The target is a SWIM-type domain-containing protein from Actinomycetes.

Target sequence: MTRFEPYVEELLDFLLKRLDEAGFERLLVHEPRRMYAPYIFSGGGRVEQRGLMFTGCRTCSRIPEGGFNVEAWPCAHVLRLTLRFADDPGHHPGWRPENALFASGRLIHPDDAEDKFRS

Starting nanobody, numbered sequentially along the chain: QVQLVESGGGLVQAGGSLRLSCTASGRTGDIRAYAWFRQAPGKERDRVSAILFGFPYKWYHDSVKGRFTISRDNAKNTVYLQMNSLKPEDTAVYYCAAIVAGDGYRGRAYKYWGQGTQVTVSS

Backbone model:
């Protein structure tokens, strides 16, 4: 529960070895945080709401106000920080802003982030 | 809104050790990272080490890897820098910084600084 998925630590290591001070500060705005998010499960002909723990972006997720928006960490802002290093050893092809995982009134499964951002 | 107090600097011979401490007060709940910076005369202030997020992730500049260790005591709002195998090149004023973030997706980071503590490493 208190540990993040291995892909989180891998991406942090990659960025912190490479970012300048301005990039470091931008990364810190987008804190990874363990979140509980509901999702809709369909099984046996019934629809159920279930909750999953996942790593979301604290800053890009707007859970309590005016609607439910959850963005997985890495969010699009964090993924954008990797782009200037796309040719570096250890860069993962899935680290692109368009691959950010969102839920707006629907959930993403935590394994989707693991699958997309882990090589 | 965050105040930082450093201690632990001093004069030490090459090969020696020092432990720096930095205690935070005020609105500490929004702190995303603590970092240690150092500045030698006539040079820019450079980040030496950082400890970030809740799990935490620890970062070290290559010039100090294996010699310096950052740690945190959340109950005391205190971060430490254990400095071993000190070299004359480590001589600088060391500053503690706390990095906080604003609210929302448009938030920006802010640094709050301590007053600094002198570390002098003699040959």
């Amino acid at each position: 529960m208190t540990r993040f998925e291995p892909y989180v630590e891998e991406l942090l290591d990659f960025l912190l070895k490479r970012l300048d001070e301005a990039g470091f500060e931008r990364l810190l705005v987008h804190e990874p945080r363990r979140m509980y998010a509901p999702y809709i499960f369909s099984g046996g002909g019934r629809v159920e709401q279930r909750g999953l723990m996942f790593t979301g972006c604290r800053t890009c997720s707007r859970i309590p106000e005016g609607g439910f928006n959850v963005e997985a960490w890495p969010c699009a802002h964090v993924l954008r920080l990797t782009l200037r290093f796309a040719d570096d050893p250890g860069h993962h092809p899935g680290w692109r802003p368009e691959n950010a995982l969102f839920a707006s009134g629907r959930l993403i499964h935590p394994d989707d982030a693991e699958d997309k951002f882990r090589s | 809104q965050v105040q930082l107090v450093e201690s632990g600097g001093g004069l030490v011979q090459a090969g020696g050790s020092l432990r720096l401490s930095c205690t935070a007060s005020g609105r500490t709940g929004d702190i995303r990272a603590y970092a240690w910076f150092r500045q030698a005369p006539g040079k820019e202030r450079d980040r030496v080490s950082a400890i970030l997020f809740g799990f935490p992730y620890k970062w070290y500049h290559d010039s100090v890897k294996g010699r310096f260790t950052i740690s945190r005591d959340n109950a005391k709002n205190t971060v430490y820098l254990q400095m071993n195998s000190l070299k004359p090149e480590d001589t600088a004023v060391y500053y503690c910084a706390a990095i906080v973030a604003g609210d929302g997706y448009r938030g920006r980071a802010y640094k709050y600084w301590g007053q600094g503590t002198q570390v002098t490493v003699s040959s």

Every structure and effect described here is a computed prediction, with no binding measurements behind it.

What do the binder changes Phe55Val, Tyr57Phe and Gly104Tyr do together? In CDR2, Phe55 rests against target Phe4 and Leu12, while Tyr57 contacts Leu12 and Leu16 and hydrogen-bonds to Asp13. Gly104 in CDR3 grazes target Thr59.

Prediction: The variant ranks lower. Val55 reaches target Phe4 and Pro32, Phe57 lacks the hydroxyl that bonded to Asp13, and Tyr104 finds no stable partner. The binder shifts, and its Arg32 loses hydrogen bonds to the target backbone. No single change can be blamed.

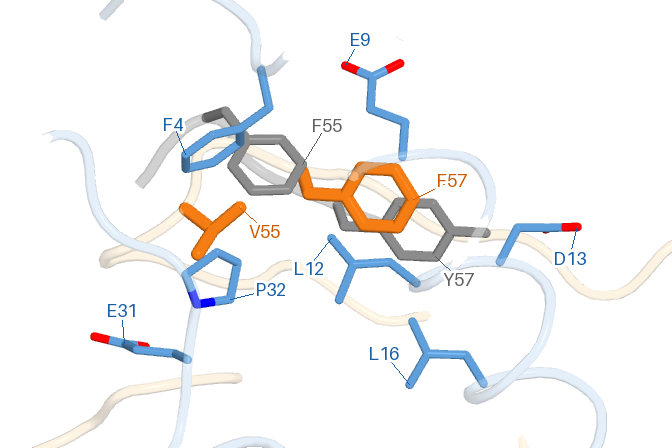
Tyr57Phe and Phe55Val near target Phe4, Leu12, Asp13 and Leu16, with old side chains gray, new ones orange and target residues blue. Only one of the repeated predictions is pictured each time, with dashes for its possible hydrogen bonds; some don't hold up in repeat predictions, and the text doesn't count them.

How does Phe53Tyr fare? This CDR2 ring of the binder sits among target Leu12, Leu28, Glu31 and Pro32.

Prediction: It is strongly disfavored by the calculation. Tyr53 keeps only a glancing contact with Glu31. The largely nonpolar site probably accommodates a hydroxyl at the ring's tip poorly.

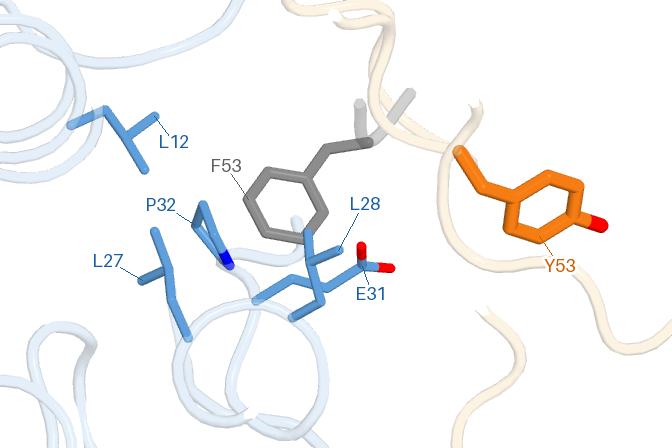
Phe53Tyr with target Leu12, Leu28, Glu31 and Pro32.

What happens with Phe55Pro, which replaces the binder ring lying against target Phe4 and Leu12?

Prediction: The change is predicted to be beneficial, and this variant becomes the parent. Pro55 lies along target Thr2, Arg3 and Phe4, and binder Tyr57 gains contact with Glu9. Proline may steady the loop in a shape that suits the target's N-terminus.

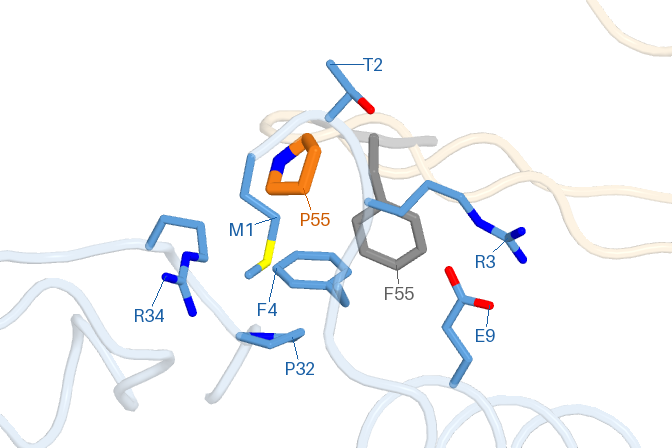
Phe55Pro beside target Thr2, Arg3 and Phe4.

What comes of Gly102Arg, Tyr105Phe and Lys111Phe in CDR3? Binder Gly102 has no lasting contact, Tyr105 leans on target His77, and Lys111 forms salt bridges with target Glu21 and Glu25.

Prediction: The set is about neutral, so the parent stays. Arg102 and Phe105 engage nothing consistently, while Phe111 meets target Glu25 and Leu28 in a shifted pose. New nonpolar contact may offset the lost salt bridges.

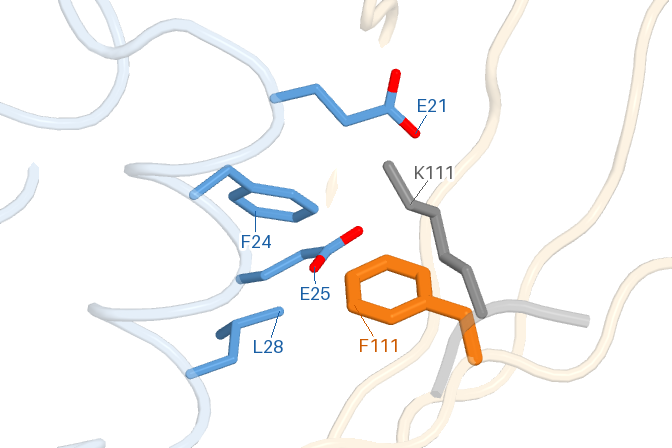
Lys111Phe with target Glu21, Phe24, Glu25 and Leu28.

What if CDR3 takes Gly104Ser, Gly107Trp and Ala109Tyr? Both binder glycines brush target Val29, Gly104 also skims Thr59, and Ala109 sits against target Glu25.

Prediction: This variant is inferior by the score. Trp107 reaches target Leu28, but Ser104 and Tyr109 hold no contact, and binder Arg32 loses its hydrogen bonds to the backbone of Leu28 and Val29. The added bulk may be what displaces the binder.

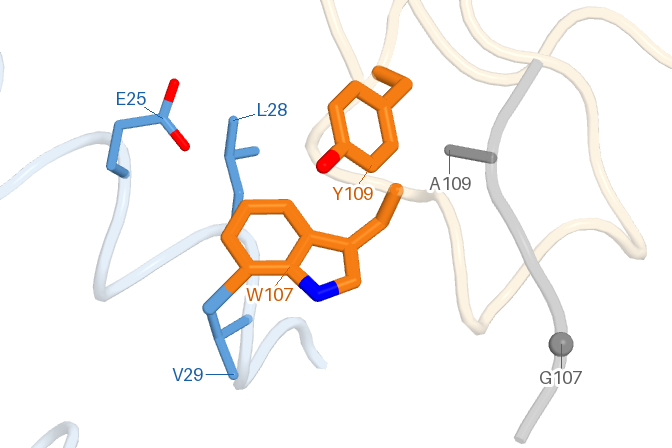
Gly107Trp and Ala109Tyr near target Glu25, Leu28 and Val29, with the old binder laid onto the new pose.

What is the effect of Trp59Lys? Binder Trp59, in CDR2, covers Leu16 on a target helix.

Prediction: The change is predicted to be highly deleterious. The binder can no longer be placed reliably on the target. A flexible, charged lysine is probably a poor substitute for a broad ring over leucine.

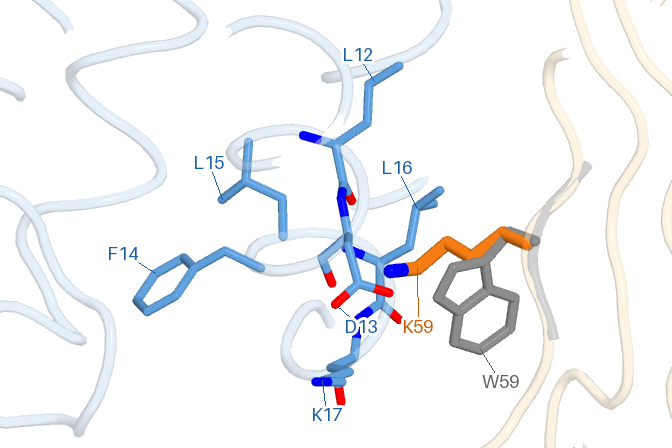
Trp59Lys near target Asp13, Leu16 and Lys17, with the variant laid onto the parent's pose.

How about Gly54Ala, at a binder CDR2 position with no persistent target contact?

Prediction: The variant ranks about level with the parent, which is retained. Ala54 only skims target Phe4, Pro32, Arg33 and Arg34, so the methyl group seems to fit without adding much.

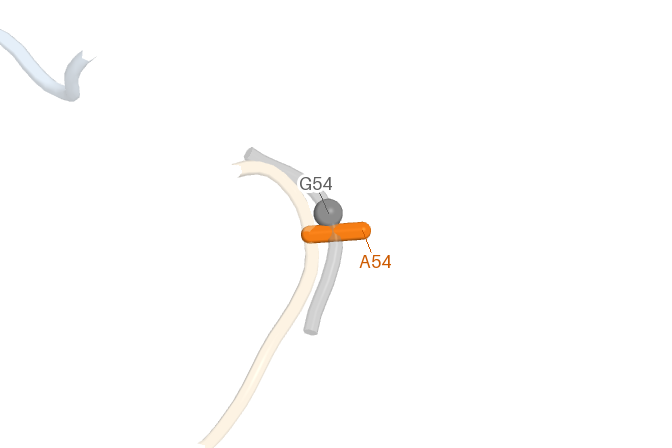
Gly54Ala, with no target residue close enough to be drawn.

What results from Ala33Val, Tyr57Phe and Tyr105Ser? Binder Ala33 in CDR1 touches target Leu28, Tyr57 lies across Glu9, Leu12 and Leu16, and Tyr105 contacts His77.

Prediction: The calculation favors this variant, and all three changes carry forward. Val33 stays on Leu28, Phe57 adds Asp13 to its contacts, and Ser105 grazes Glu25. The pose shifts, giving salt bridges from binder Asp62 to target Lys17 and from binder Lys65 to target Asp13. Since Tyr57Phe also appeared in a lower-ranking variant, the credit belongs to the combination.

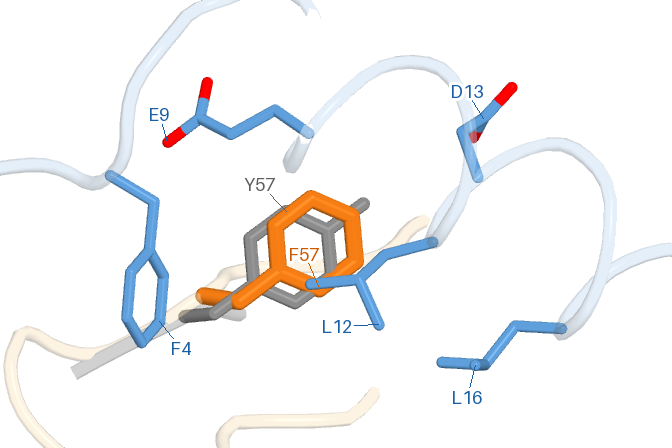
Tyr57Phe with target Glu9, Leu12, Asp13 and Leu16.

How do Phe53Trp, Lys58Arg and Arg106Glu perform? Binder Phe53 now contacts target Phe4, Leu12, Leu28, Glu31 and Pro32. Binder Lys58 has no regular partner, and Arg106 just reaches target Glu25.

Prediction: The variant ranks far lower. Trp53 hydrogen-bonds to the Leu28 backbone but loses Phe4, while binder Arg58 and Glu106 make no sustained contact. Binder Pro55 also slips off target Arg3 and Phe4, suggesting that the larger ring unsettles CDR2.

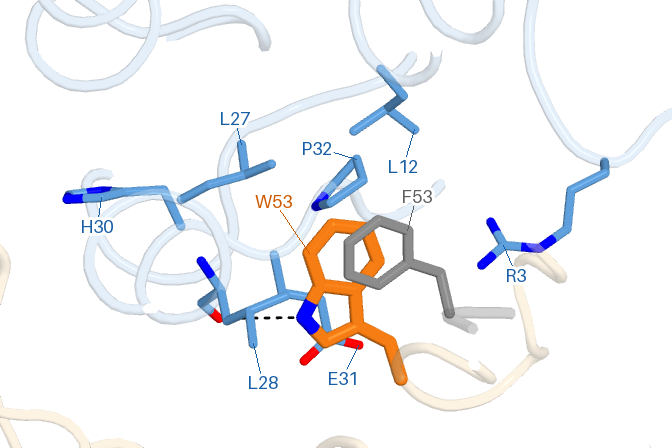
Phe53Trp near target Arg3, Leu12, Leu28 and Pro32.

What does Phe53Trp do alone, replacing the same binder ring between target Phe4, Leu12, Leu28, Glu31 and Pro32?

Prediction: It is markedly inferior by the score. Trp53 again loses Phe4, and as the pose moves, binder Val33 leaves target Leu28. In this parent, tryptophan alone is enough for a large drop, perhaps because fitting it costs neighboring contacts.

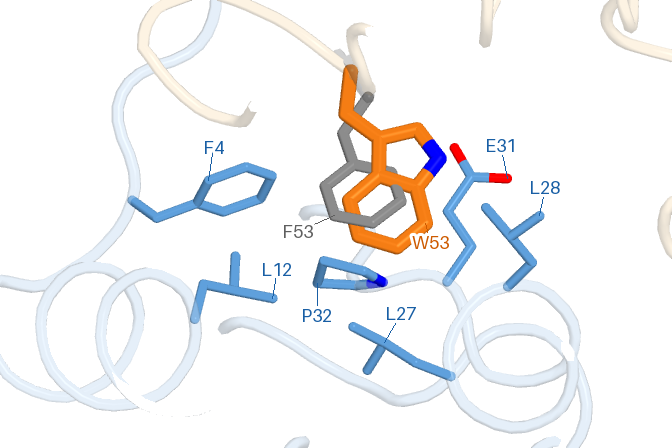
Phe53Trp with target Phe4, Leu12, Leu28 and Pro32.

What follows from Ala109Glu? Binder Ala109 nestles against target Glu21 and Glu25, hydrogen-bonding to both through its backbone.

Prediction: The change is disfavored. Glu109 touches target Leu28, but the binder shifts and those hydrogen bonds disappear. The new carboxylate lies near Glu25, making charge repulsion a likely contributor.

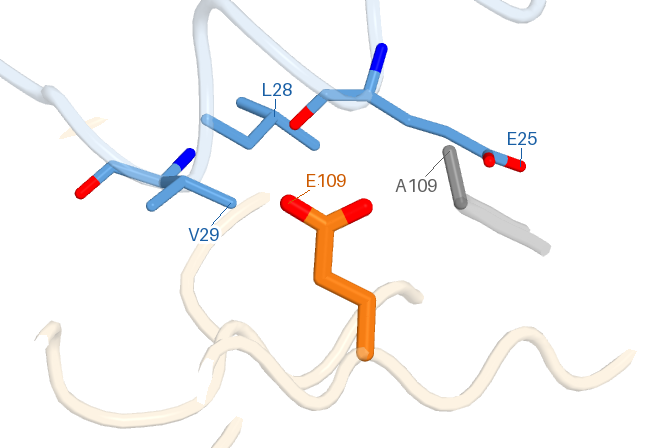
Ala109Glu near target Glu25 and Leu28, with the old binder laid onto the new pose.

Where do Pro55Ser, Phe57Ile and Tyr110Ile lead? Binder Pro55 contacts target Thr2, Arg3, Phe4 and Arg34, Phe57 spans Glu9, Leu12, Asp13 and Leu16, and Tyr110 in CDR3 meets Phe24.

Prediction: Together they are predicted to be deleterious. Ser55 and Ile110 lose hold of the target, and Ile57 picks up Phe4 but gives up Asp13 and Leu16. Replacing three rings probably leaves less surface covered, though their shares cannot be separated.

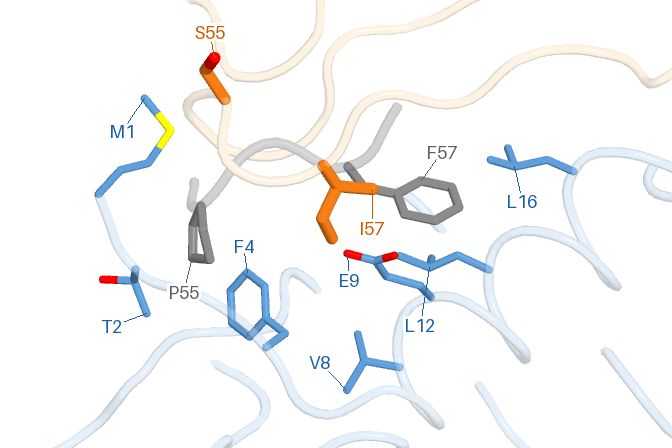
Phe57Ile and Pro55Ser near target Thr2, Phe4, Glu9, Leu12 and Leu16.

What about Phe53Tyr, Phe57Tyr and Gly107Tyr? Binder Phe53 occupies the site between target Leu12 and Leu28, Phe57 lies along the helix from Glu9 to Leu16, and Gly107 brushes Glu25.

Prediction: The variant falls well below the parent in rank. The binder docks differently, with Tyr53 disengaged, Tyr57 on target Asp20, Glu21 and Phe24, and Tyr107 at the target's N-terminus. Tyr53 is the likeliest cause, given its earlier result alone.

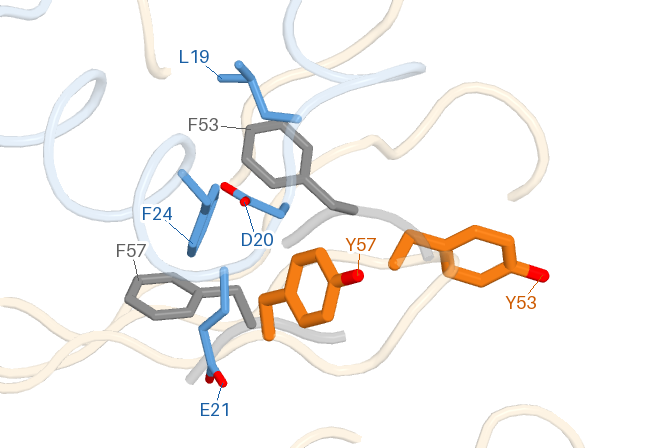
Phe57Tyr and Phe53Tyr, with target Asp20, Glu21 and Phe24 drawn and the old binder laid onto the new pose.

How do Phe53Trp, Ile99Tyr and Lys111Phe combine? Binder Phe53 contacts target Phe4, Leu12, Leu28, Glu31 and Pro32. In CDR3, Ile99 touches target Phe24 and Leu28, while Lys111 has no steady partner in this parent.

Prediction: This variant is superior by the score and becomes the parent. Trp53 keeps all those contacts, Tyr99 rests on Leu28, and Phe111 covers Phe24, Glu25 and Leu28. In the shifted pose, binder Ala35 and Phe37 meet target Phe24, and binder Arg45 pairs with Glu21. Tryptophan alone ranked far lower, so one or both CDR3 changes presumably support a pose that accommodates it.

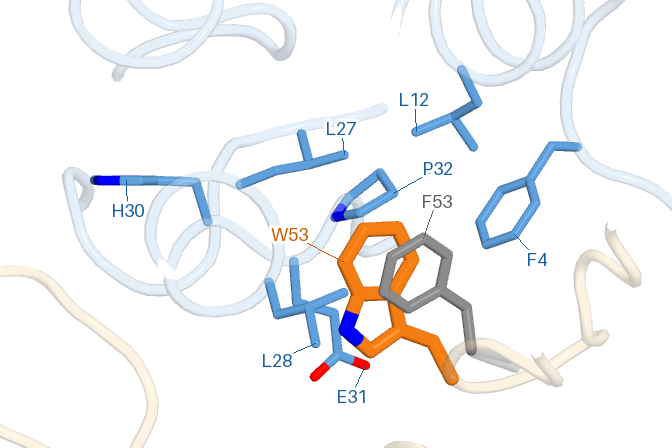
Phe53Trp among target Phe4, Leu12, Leu28, Glu31 and Pro32.

What do Arg32Lys, Val33Ala and Ala101Arg bring? Binder Arg32 in CDR1 forms a salt bridge with target Glu31, Val33 contacts Leu28, and Ala101 in CDR3 grazes target Arg58.

Prediction: The set ranks lower and is not kept. Ala33 still touches Leu28, but Lys32 and Arg101 have no stable partners. Losing the salt bridge may contribute, as lysine has less reach than arginine.

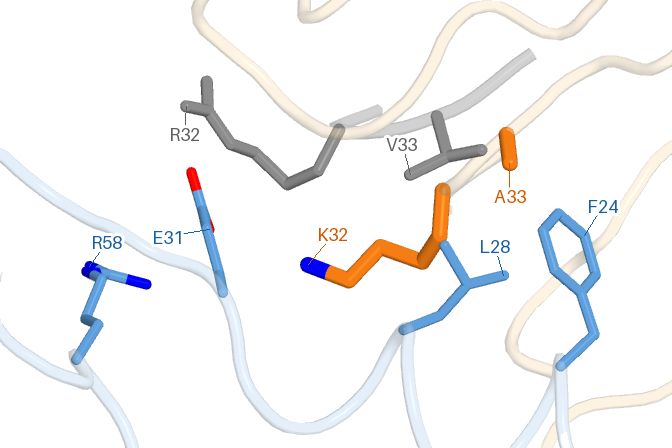
Val33Ala and Arg32Lys near target Leu28 and Glu31.

The best design carries Ala33Val, Phe53Trp, Phe55Pro, Tyr57Phe, Ile99Tyr, Tyr105Ser and Lys111Phe. It ranks far above the start, and its interface is predicted with confidence.

Final sequence: QVQLVESGGGLVQAGGSLRLSCTASGRTGDIRVYAWFRQAPGKERDRVSAILWGPPFKWYHDSVKGRFTISRDNAKNTVYLQMNSLKPEDTAVYYCAAYVAGDGSRGRAYFYWGQGTQVTVSS

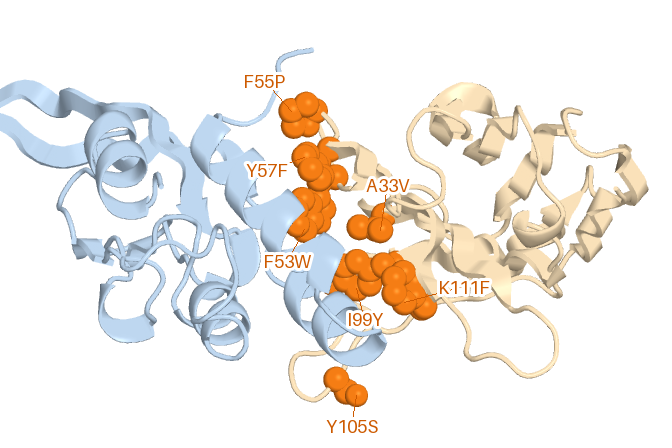
The final complex, with the target pale blue, the binder pale orange and side chains that differ from the start as orange spheres.

The predictions favor nonpolar and aromatic cover for target Phe4, Leu12, Leu16, Phe24, Leu28 and Pro32. In CDR2, that means proline at 55 beside the target's N-terminus, a ring at 57 along the helix and tryptophan at 59 over Leu16. Position 53 suits phenylalanine, with tryptophan favored only alongside Tyr99 and Phe111. Those two residues join binder Val33 and Leu52 around target Leu28, while binder Phe37 and Phe111 cover Phe24.

At the acidic rim, the best model pairs binder Arg32, Arg45 and Arg108 with target Glu31, Glu21 and Glu25, respectively, and keeps a small alanine at binder position 109. The calculations argue against tyrosine at 53, lysine at 59, glutamate at 109, and tryptophan at 53 without its accompanying CDR3 changes.